Mutating a minibinder against an acyl-CoA dehydrogenase family protein

The target is an acyl-CoA dehydrogenase family protein from Sphingomonadaceae.

Target sequence: FTAVQLGGIEGLLTEIRKAMRPAAREDPVQRARFADAVASARTAYLWVRECALRAASQDPDSPAFAQMTRGIVERGGLDMIEAAARITGTYSALDGTRIDKISRDLSLYLRQAGPDYARDCAAQAWLERDPWGPADRLW

Starting binder sequence: MFEIFVAFLTAVLSDEDDEGLTDRTVLAAARLPFEVATGGDVEKAKKDLKKAVSKIDPSKVSKVDKFAEAIKNN

Modelled complex:
């Protein structure tokens, strides 16, 4: 479900950007909220990319990274839904109905995930391993 | 599902330079499972992903169809 969640995060960020009218784009508070949304999406994307690269190189830490990535993407999804709510709360436009649909669909996939369990699995692996491997990478 | 997604990215990501792999490609690859799962516009998502993959390596475009079939069967 992590790929579905990342796709929903991207889709929601796209709609948030479209919903920001010129008045919101000139408002420093709304710009800061949008920057937080970008950071959440970028963070989820970067972890997915790193997870894929470690899987491709058969890195022994790849399973722990996959579990951590699952938790990071689920957190990013929740943060994106919150950002959408905060930004659309300043609009009374019909564009909010697409945001509401994507938010509901994404939320269903987030509730099916176990983010605390995934992070616990990653932590157990990392607590048992030297944080610096032969490639001089942090885990 | 996630294993299928990572395998697809690995097939596109490995040994290519950074310009061969873009944020657009990874995010387009994630958009396809989202549209399939939510009953959205799957054909547009597939077309966008094919366009992104074609910029990397046109010979890999057929992998998008296999990826889409694997997602639909999951």
């Amino acid at each position: 479900f992590t790929a579905v969640q990342l796709g929903g995060i991207e889709g929601l960020l796209t709609e948030i950007r479209k919903a920001m009218r010129p008045a919101a784009r000139e408002d420093p508070v709304q710009r800061a909220r949008f920057a937080d949304a970008v950071a959440s999406a970028r963070t989820a994307y970067l972890w997915v990319r790193e997870c894929a690269l470690r899987a491709a190189s058969q890195d022994p830490d790849s399973p722990a990274f996959a579990q951590m990535t699952r938790g990071i993407v689920e957190r990013g999804g929740l943060d994106m839904i919150e950002a959408a709510a905060r930004i659309t709360g300043t609009y009374s436009a019909l564009d909010g109905t697409r945001i509401d649909k994507i938010s509901r669909d994404l939320s269903l996939y987030l509730r099916q995930a176990g983010p605390d369990y995934a992070r616990d699995c990653a932590a157990q692996a990392w607590l048992e391993r030297d944080p610096w491997g032969p490639a001089d990478r942090l885990w | 599902m996630f294993e299928i997604f990572v395998a697809f990215l690995t097939a596109v990501l490995s040994d290519e330079d950074d310009e061969g792999l873009t944020d657009r490609t990874v995010l387009a690859a994630a958009r396809l499972p989202f549209e399939v799962a939510t009953g959205g516009d799957v054909e547009k998502a597939k077309k966008d992903l094919k366009k992104a993959v074609s910029k990397i390596d046109p010979s890999k475009v057929s992998k998008v169809d296999k990826f889409a079939e694997a997602i639909k069967n999951n």

All structures and binding effects described here are computed, and none is measured.

For the binder mutation I71L, the model expects binding to hold relative to the parent, meaning the best design so far. Position 71 lies in helix 4, where neither isoleucine nor leucine makes steady contact with the target. Binder M1 picks up a contact with target V4, to no evident benefit, and I71 stays.

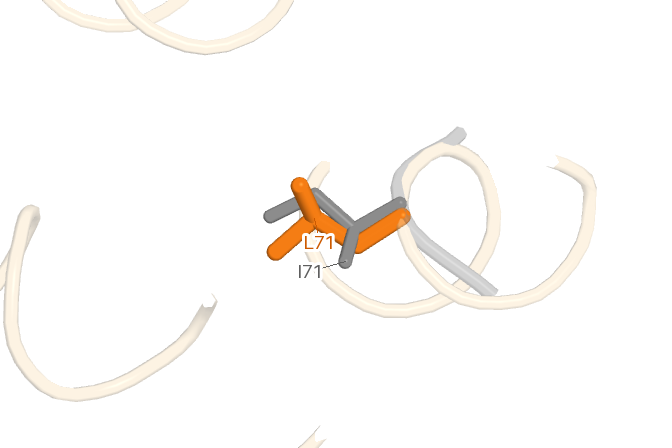
Close-up of I71L, with the old side chain gray and the new one orange; target residues, blue in close-ups, are too distant to be drawn. Throughout, dashed lines are the polar contacts of just the one model drawn; the text counts only contacts that most of the models share.

For the F34T mutant, predicted affinity falls relative to the parent. F34, in helix 2, lies against target V4, G7, G8 and I102. Glycines have no side chain and leave room for a broad ring against the target helix. Small, polar threonine probably cannot cover that surface, and the mutant has no reliably predicted placement.

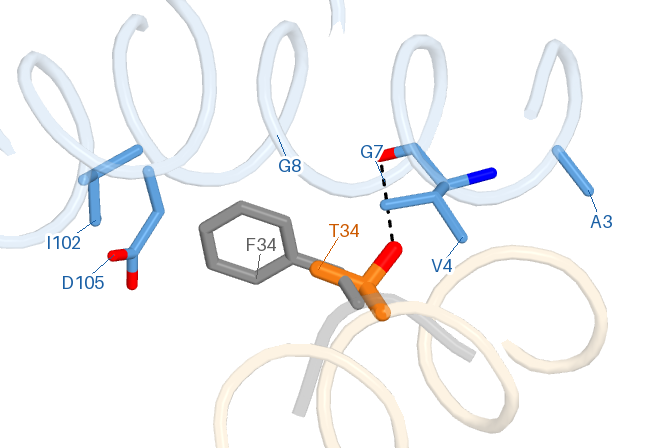
F34T beside target A3, V4, G7, G8, I102 and D105.

The predicted binding call for L9Y is a loss. L9, in helix 1, rests on target A52, while the tyrosine mutant cannot be positioned with confidence. An aromatic ring may be too bulky for this spot.

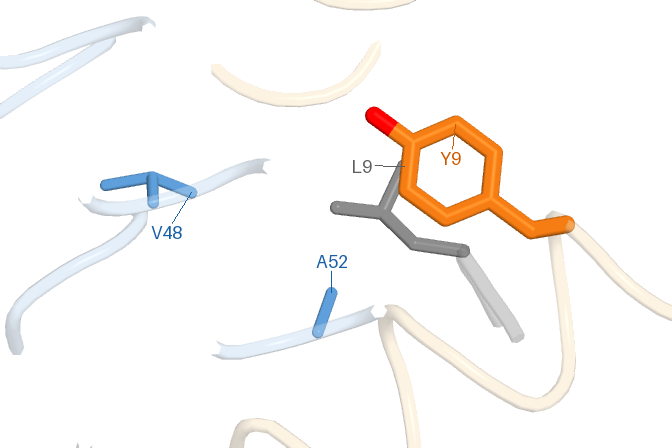
L9Y beside target V48 and A52.

For F2I, the model expects binding to stay about the same. F2, at the start of helix 1, touches target T2 and C51, whereas isoleucine makes no lasting contact. The ring's contacts therefore seem dispensable here, but the parent keeps F2.

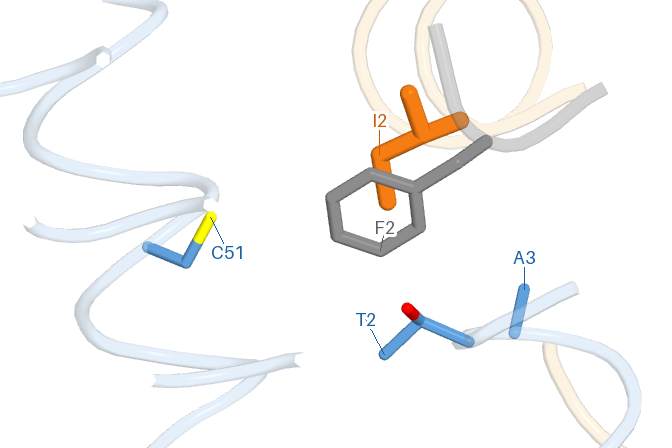
F2I beside target T2, A3 and C51.

For the V26I mutant, predicted affinity rises. V26, in helix 2, sits against target Y45. Isoleucine keeps that contact and also reaches target R49. Its extra carbon plausibly covers the nonpolar stretch of the arginine side chain while preserving valine's branched shape. This mutant becomes the parent.

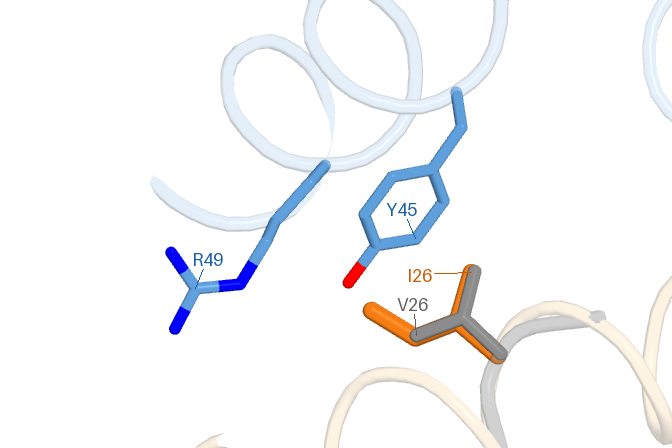
V26I beside target Y45 and R49.

The predicted call for F34R is a large loss of binding. In this parent, F34 contacts target V4, G7, G8, I102 and D105. With arginine, the model finds no dependable binding arrangement. Length alone seems insufficient, and a flexible, charged side chain probably suits this largely nonpolar patch poorly.

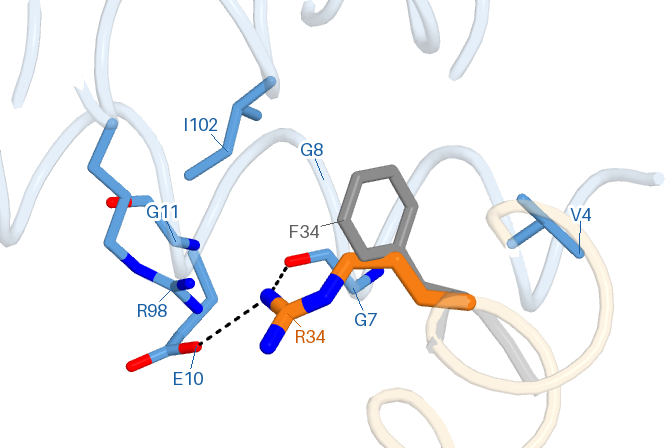
F34R beside target V4, G7, G8, E10, G11, R98 and I102.

For F5Y together with L9F, the model expects binding to fall. Both positions are in helix 1. F5 contacts target A3 and V48, but tyrosine keeps only A3. L9 just grazes target A52, and phenylalanine has no steady partner. Other contacts rearrange, with binder V6 gaining target A56 and binder T10 losing it. Added bulk may displace the helix, though neither mutation can be blamed individually.

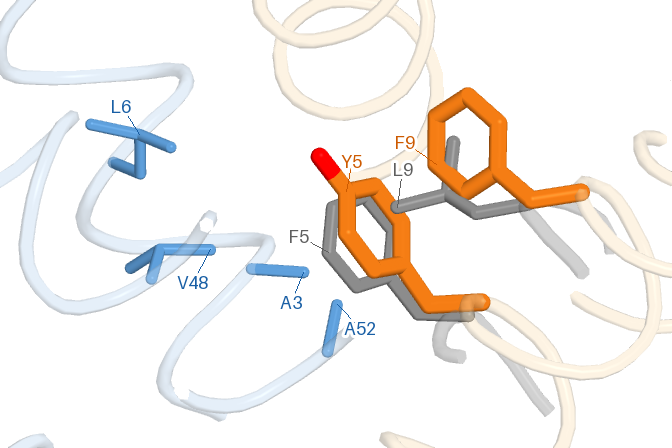
F5Y and L9F beside target A3, L6, V48 and A52.

For the K44Q mutant, predicted affinity rises. The mutation removes a positive charge in helix 3, where neither side chain steadily touches the target. Elsewhere, binder F2 trades target T2 for A52 and binder V6 gains target A56, while binder T10 and A37 lose their contacts with target A56 and V4. These shifts do not clearly explain the improvement. The mutant, carrying V26I and K44Q, becomes the parent.

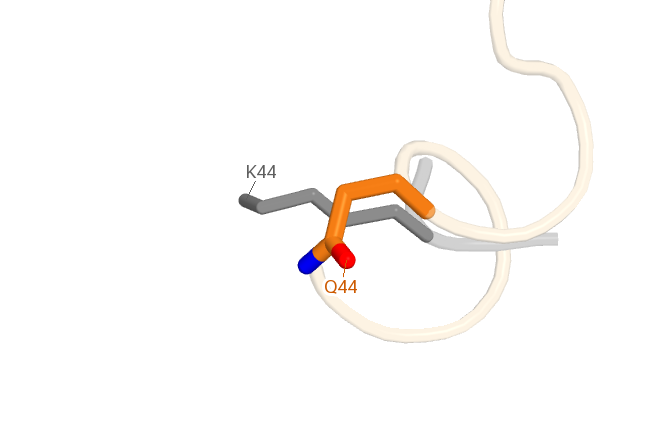
Close-up of K44Q, with no target residue near enough to be drawn.

The predicted binding call for F5I is a large loss. F5 spans target A3 and V48, and the isoleucine mutant has no trustworthy placement. Isoleucine is also hydrophobic, so the ring's reach and flat shape probably matter.

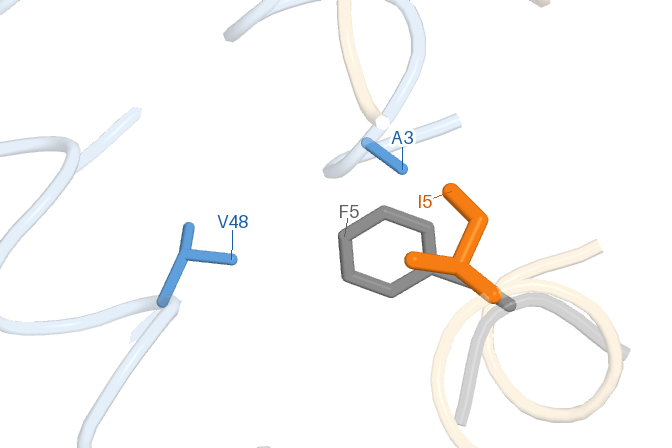
F5I beside target A3 and V48.

For T22I, the model expects binding to fall sharply. T22, at the start of helix 2, only brushes target Y45. Isoleucine leans on target R49, while binder F2 and V6 both lose target A52 and other contacts shift. The new side chain may disturb how the helices sit, or the helix may miss threonine's hydroxyl, which often stabilizes a first turn. The parent keeps T22.

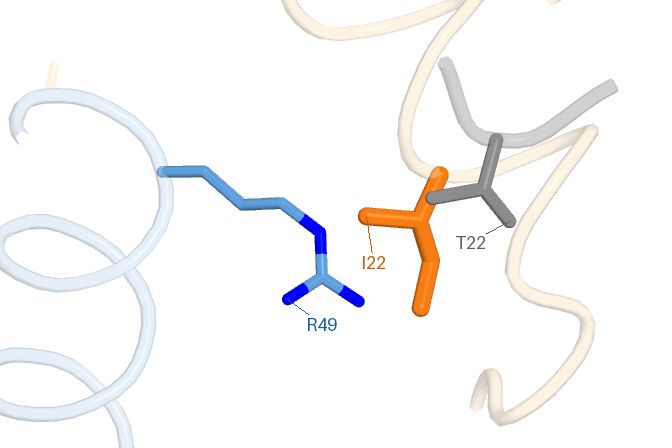
T22I beside target R49.

For the D23N mutant, predicted affinity drops steeply. D23, in helix 2, lies against target Y45, hydrogen-bonds to it and forms a salt bridge with target R49. Asparagine has nearly the same shape but no charge, and the predicted complex becomes uncertain. This suggests that the negative charge is important.

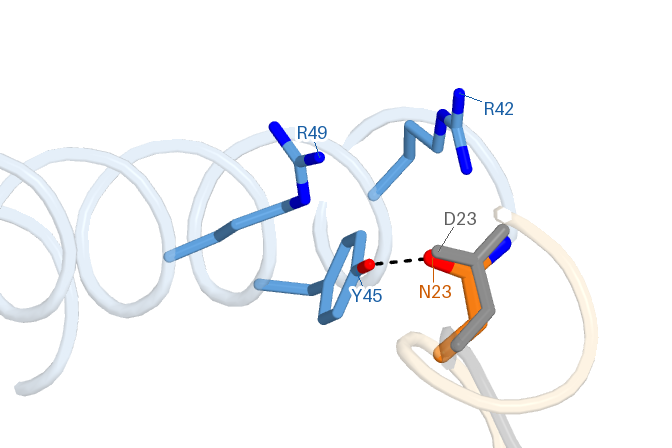
D23N beside target R42, Y45 and R49.

The predicted call for F34V is a large loss of binding. The ring's contacts with target V4, G7, G8 and I102 give way to an unreliable placement. Nonpolar valine fails to substitute, as do threonine and arginine, which points to a need for a broad, flat hydrophobic side chain.

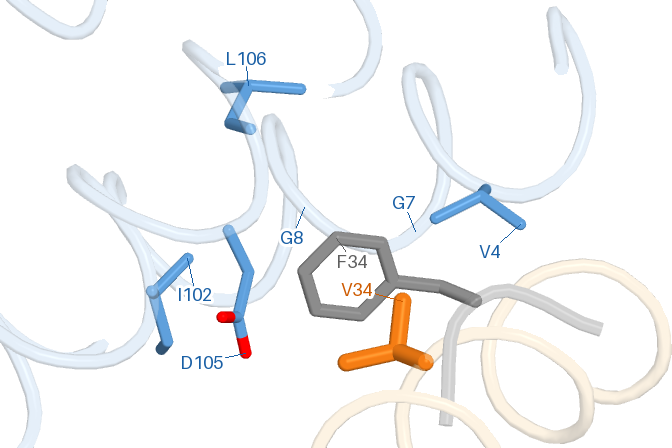
F34V beside target V4, G7, G8, I102, D105 and L106.

For T10I together with E35D, the model expects binding to fall sharply. In helix 1, T10 hardly reaches target A56, while isoleucine contacts both A55 and A56, which binder V6 loses. In helix 2, E35 forms a salt bridge with target R98 that the shorter aspartate does not keep. Binder D23 gains a bridge to target R42, but the lost R98 pairing, the altered helix 1 contacts, or both may outweigh it.

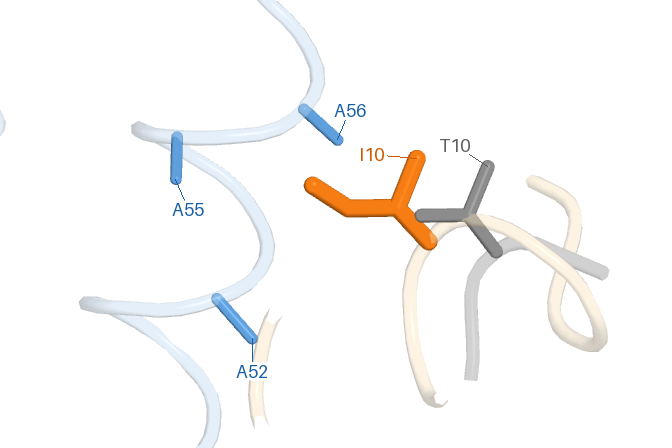
T10I beside target A52, A55 and A56.

For the D23L mutant, predicted affinity falls. Leucine still lies against target Y45 but loses the hydrogen bond to it and the salt bridge with target R49, and helix 1 contacts shift as well. Both replacements of D23 remove its charge, the likely shared cause. The contacts do not establish why leucine costs less than asparagine.

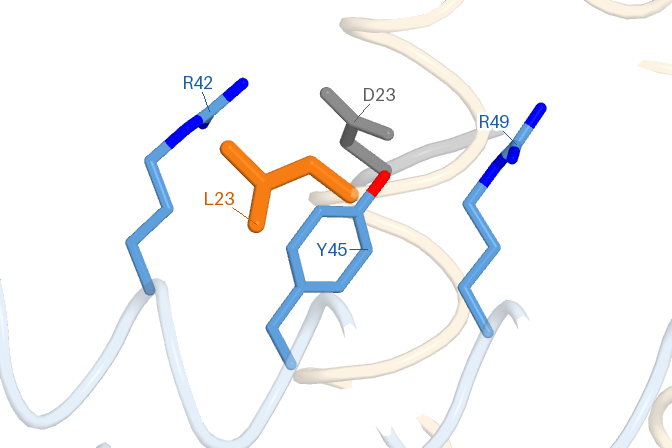
D23L beside target R42, Y45 and R49.

The predicted binding call for F2E together with R31A is a large loss. F2 rests on target C51 and A52, an unpromising environment for a charge. R31, in helix 2, touches target G7 and forms a salt bridge with target E10, although it also lies near the like-charged target R98. The double mutant cannot be placed reliably. Either mutation could be responsible, since tolerance of isoleucine at position 2 says little about glutamate.

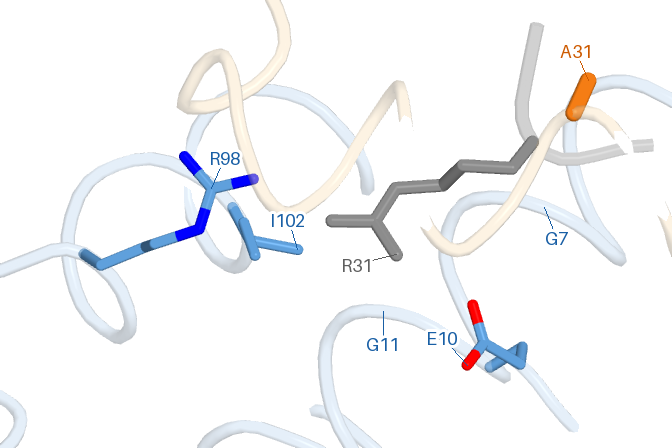
R31A, with the mutant laid onto the parent's pose, beside target G7, E10, G11, R98 and I102.

For L27M, the model expects binding to fall. L27, in helix 2, nestles against target L6, E10 and Y45. Methionine keeps the same partners, and binder A37 gains target V4, so the contacts do not explain the decline. Branched leucine may simply fit better than a more flexible chain.

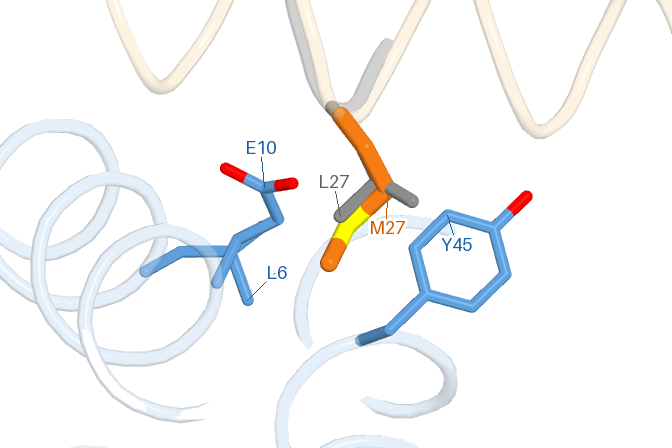
L27M beside target L6, E10 and Y45.

For the A30I mutant, predicted affinity falls sharply. A30, in helix 2, sits against target L6, and with isoleucine the model settles on no convincing complex. The helices probably approach too closely here to admit a larger, branched side chain.

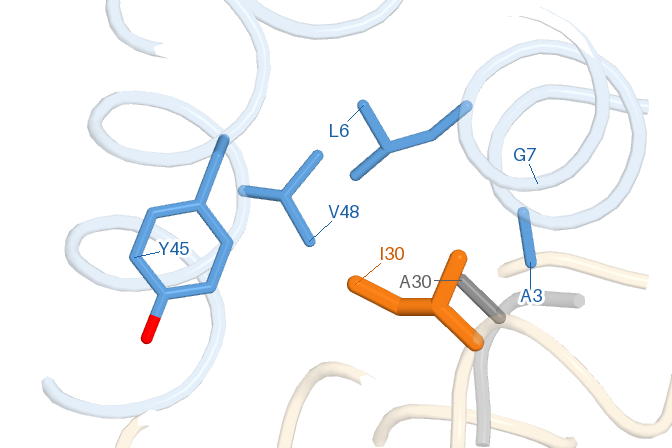
A30I beside target A3, L6, G7, Y45 and V48.

The predicted binding call for P33M together with N74S is a large gain. P33, in helix 2, only skims target V4, whereas methionine contacts both A3 and V4. Binder F2 also gains target A3. At position 74, the binder's C-terminus, neither residue makes steady target contact. Better nonpolar coverage and removal of a proline from the helix are plausible explanations, but neither mutation is tested alone. Both are carried forward.

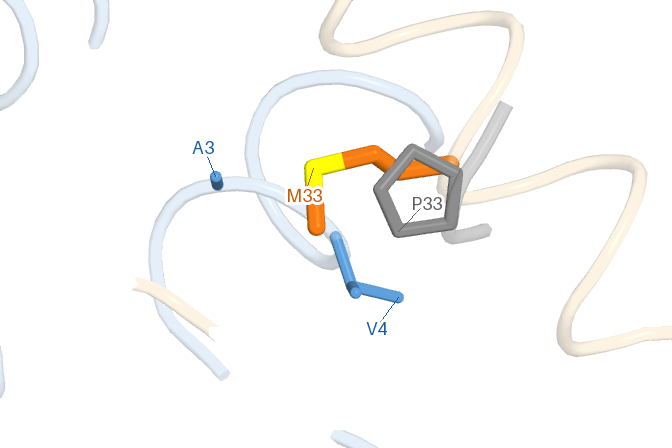
P33M beside target A3 and V4.

The best design overall carries V26I, P33M, K44Q and N74S. It is predicted to bind far better than the starting design, with a confidently modelled interface.

Final binder sequence: MFEIFVAFLTAVLSDEDDEGLTDRTILAAARLMFEVATGGDVEQAKKDLKKAVSKIDPSKVSKVDKFAEAIKNS

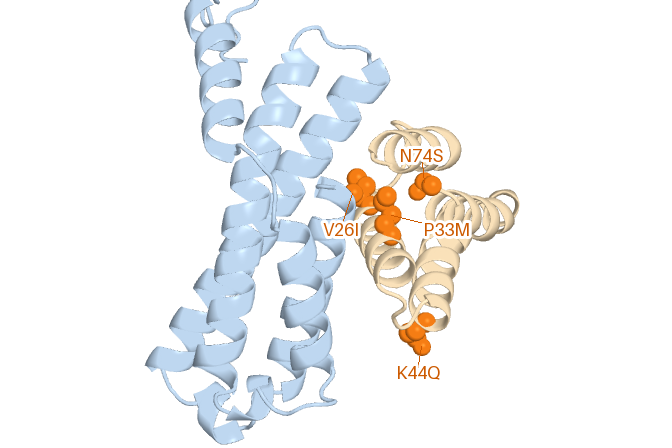
The whole final complex, with the target pale blue, the binder pale orange and the side chains that differ from the start as orange spheres.

For this target, the predictions favor closely fitted hydrophobic side chains on binder helices 1 and 2. They prefer phenylalanine at position 34, over target V4, G7, G8 and I102, and at position 5, against target A3 and V48. They favor small alanine at 30 against target L6, leucine at 27 against target L6, E10 and Y45, and isoleucine at 26 against target Y45 and R49. Methionine at 33, covering target A3 and V4, belongs to the best design, though its evidence is shared with N74S. Binder F2 and V6 add coverage around target A52, with position 2 tolerating isoleucine in the starting design.

Among polar contacts, the predictions most clearly favor aspartate at binder position 23, paired with target Y45 and R49. The salt bridge from binder R31 to target E10 looks worth keeping, although it is only disrupted in a double mutant. The final interface also includes binder T38 hydrogen-bonding through the backbone to target K101, and binder D41 pairing with target R98, neither tested by mutation. Glutamine at 44 is favored without a clear interface explanation.

The predictions disfavor replacing the rings at 5 and 34 with smaller side chains, putting a positive charge at 34, neutralizing 23, and adding bulk at 9, 22 or 30. An extra contact is no guarantee of better predicted binding, and seems to help only when the surrounding fit and charge pairs survive.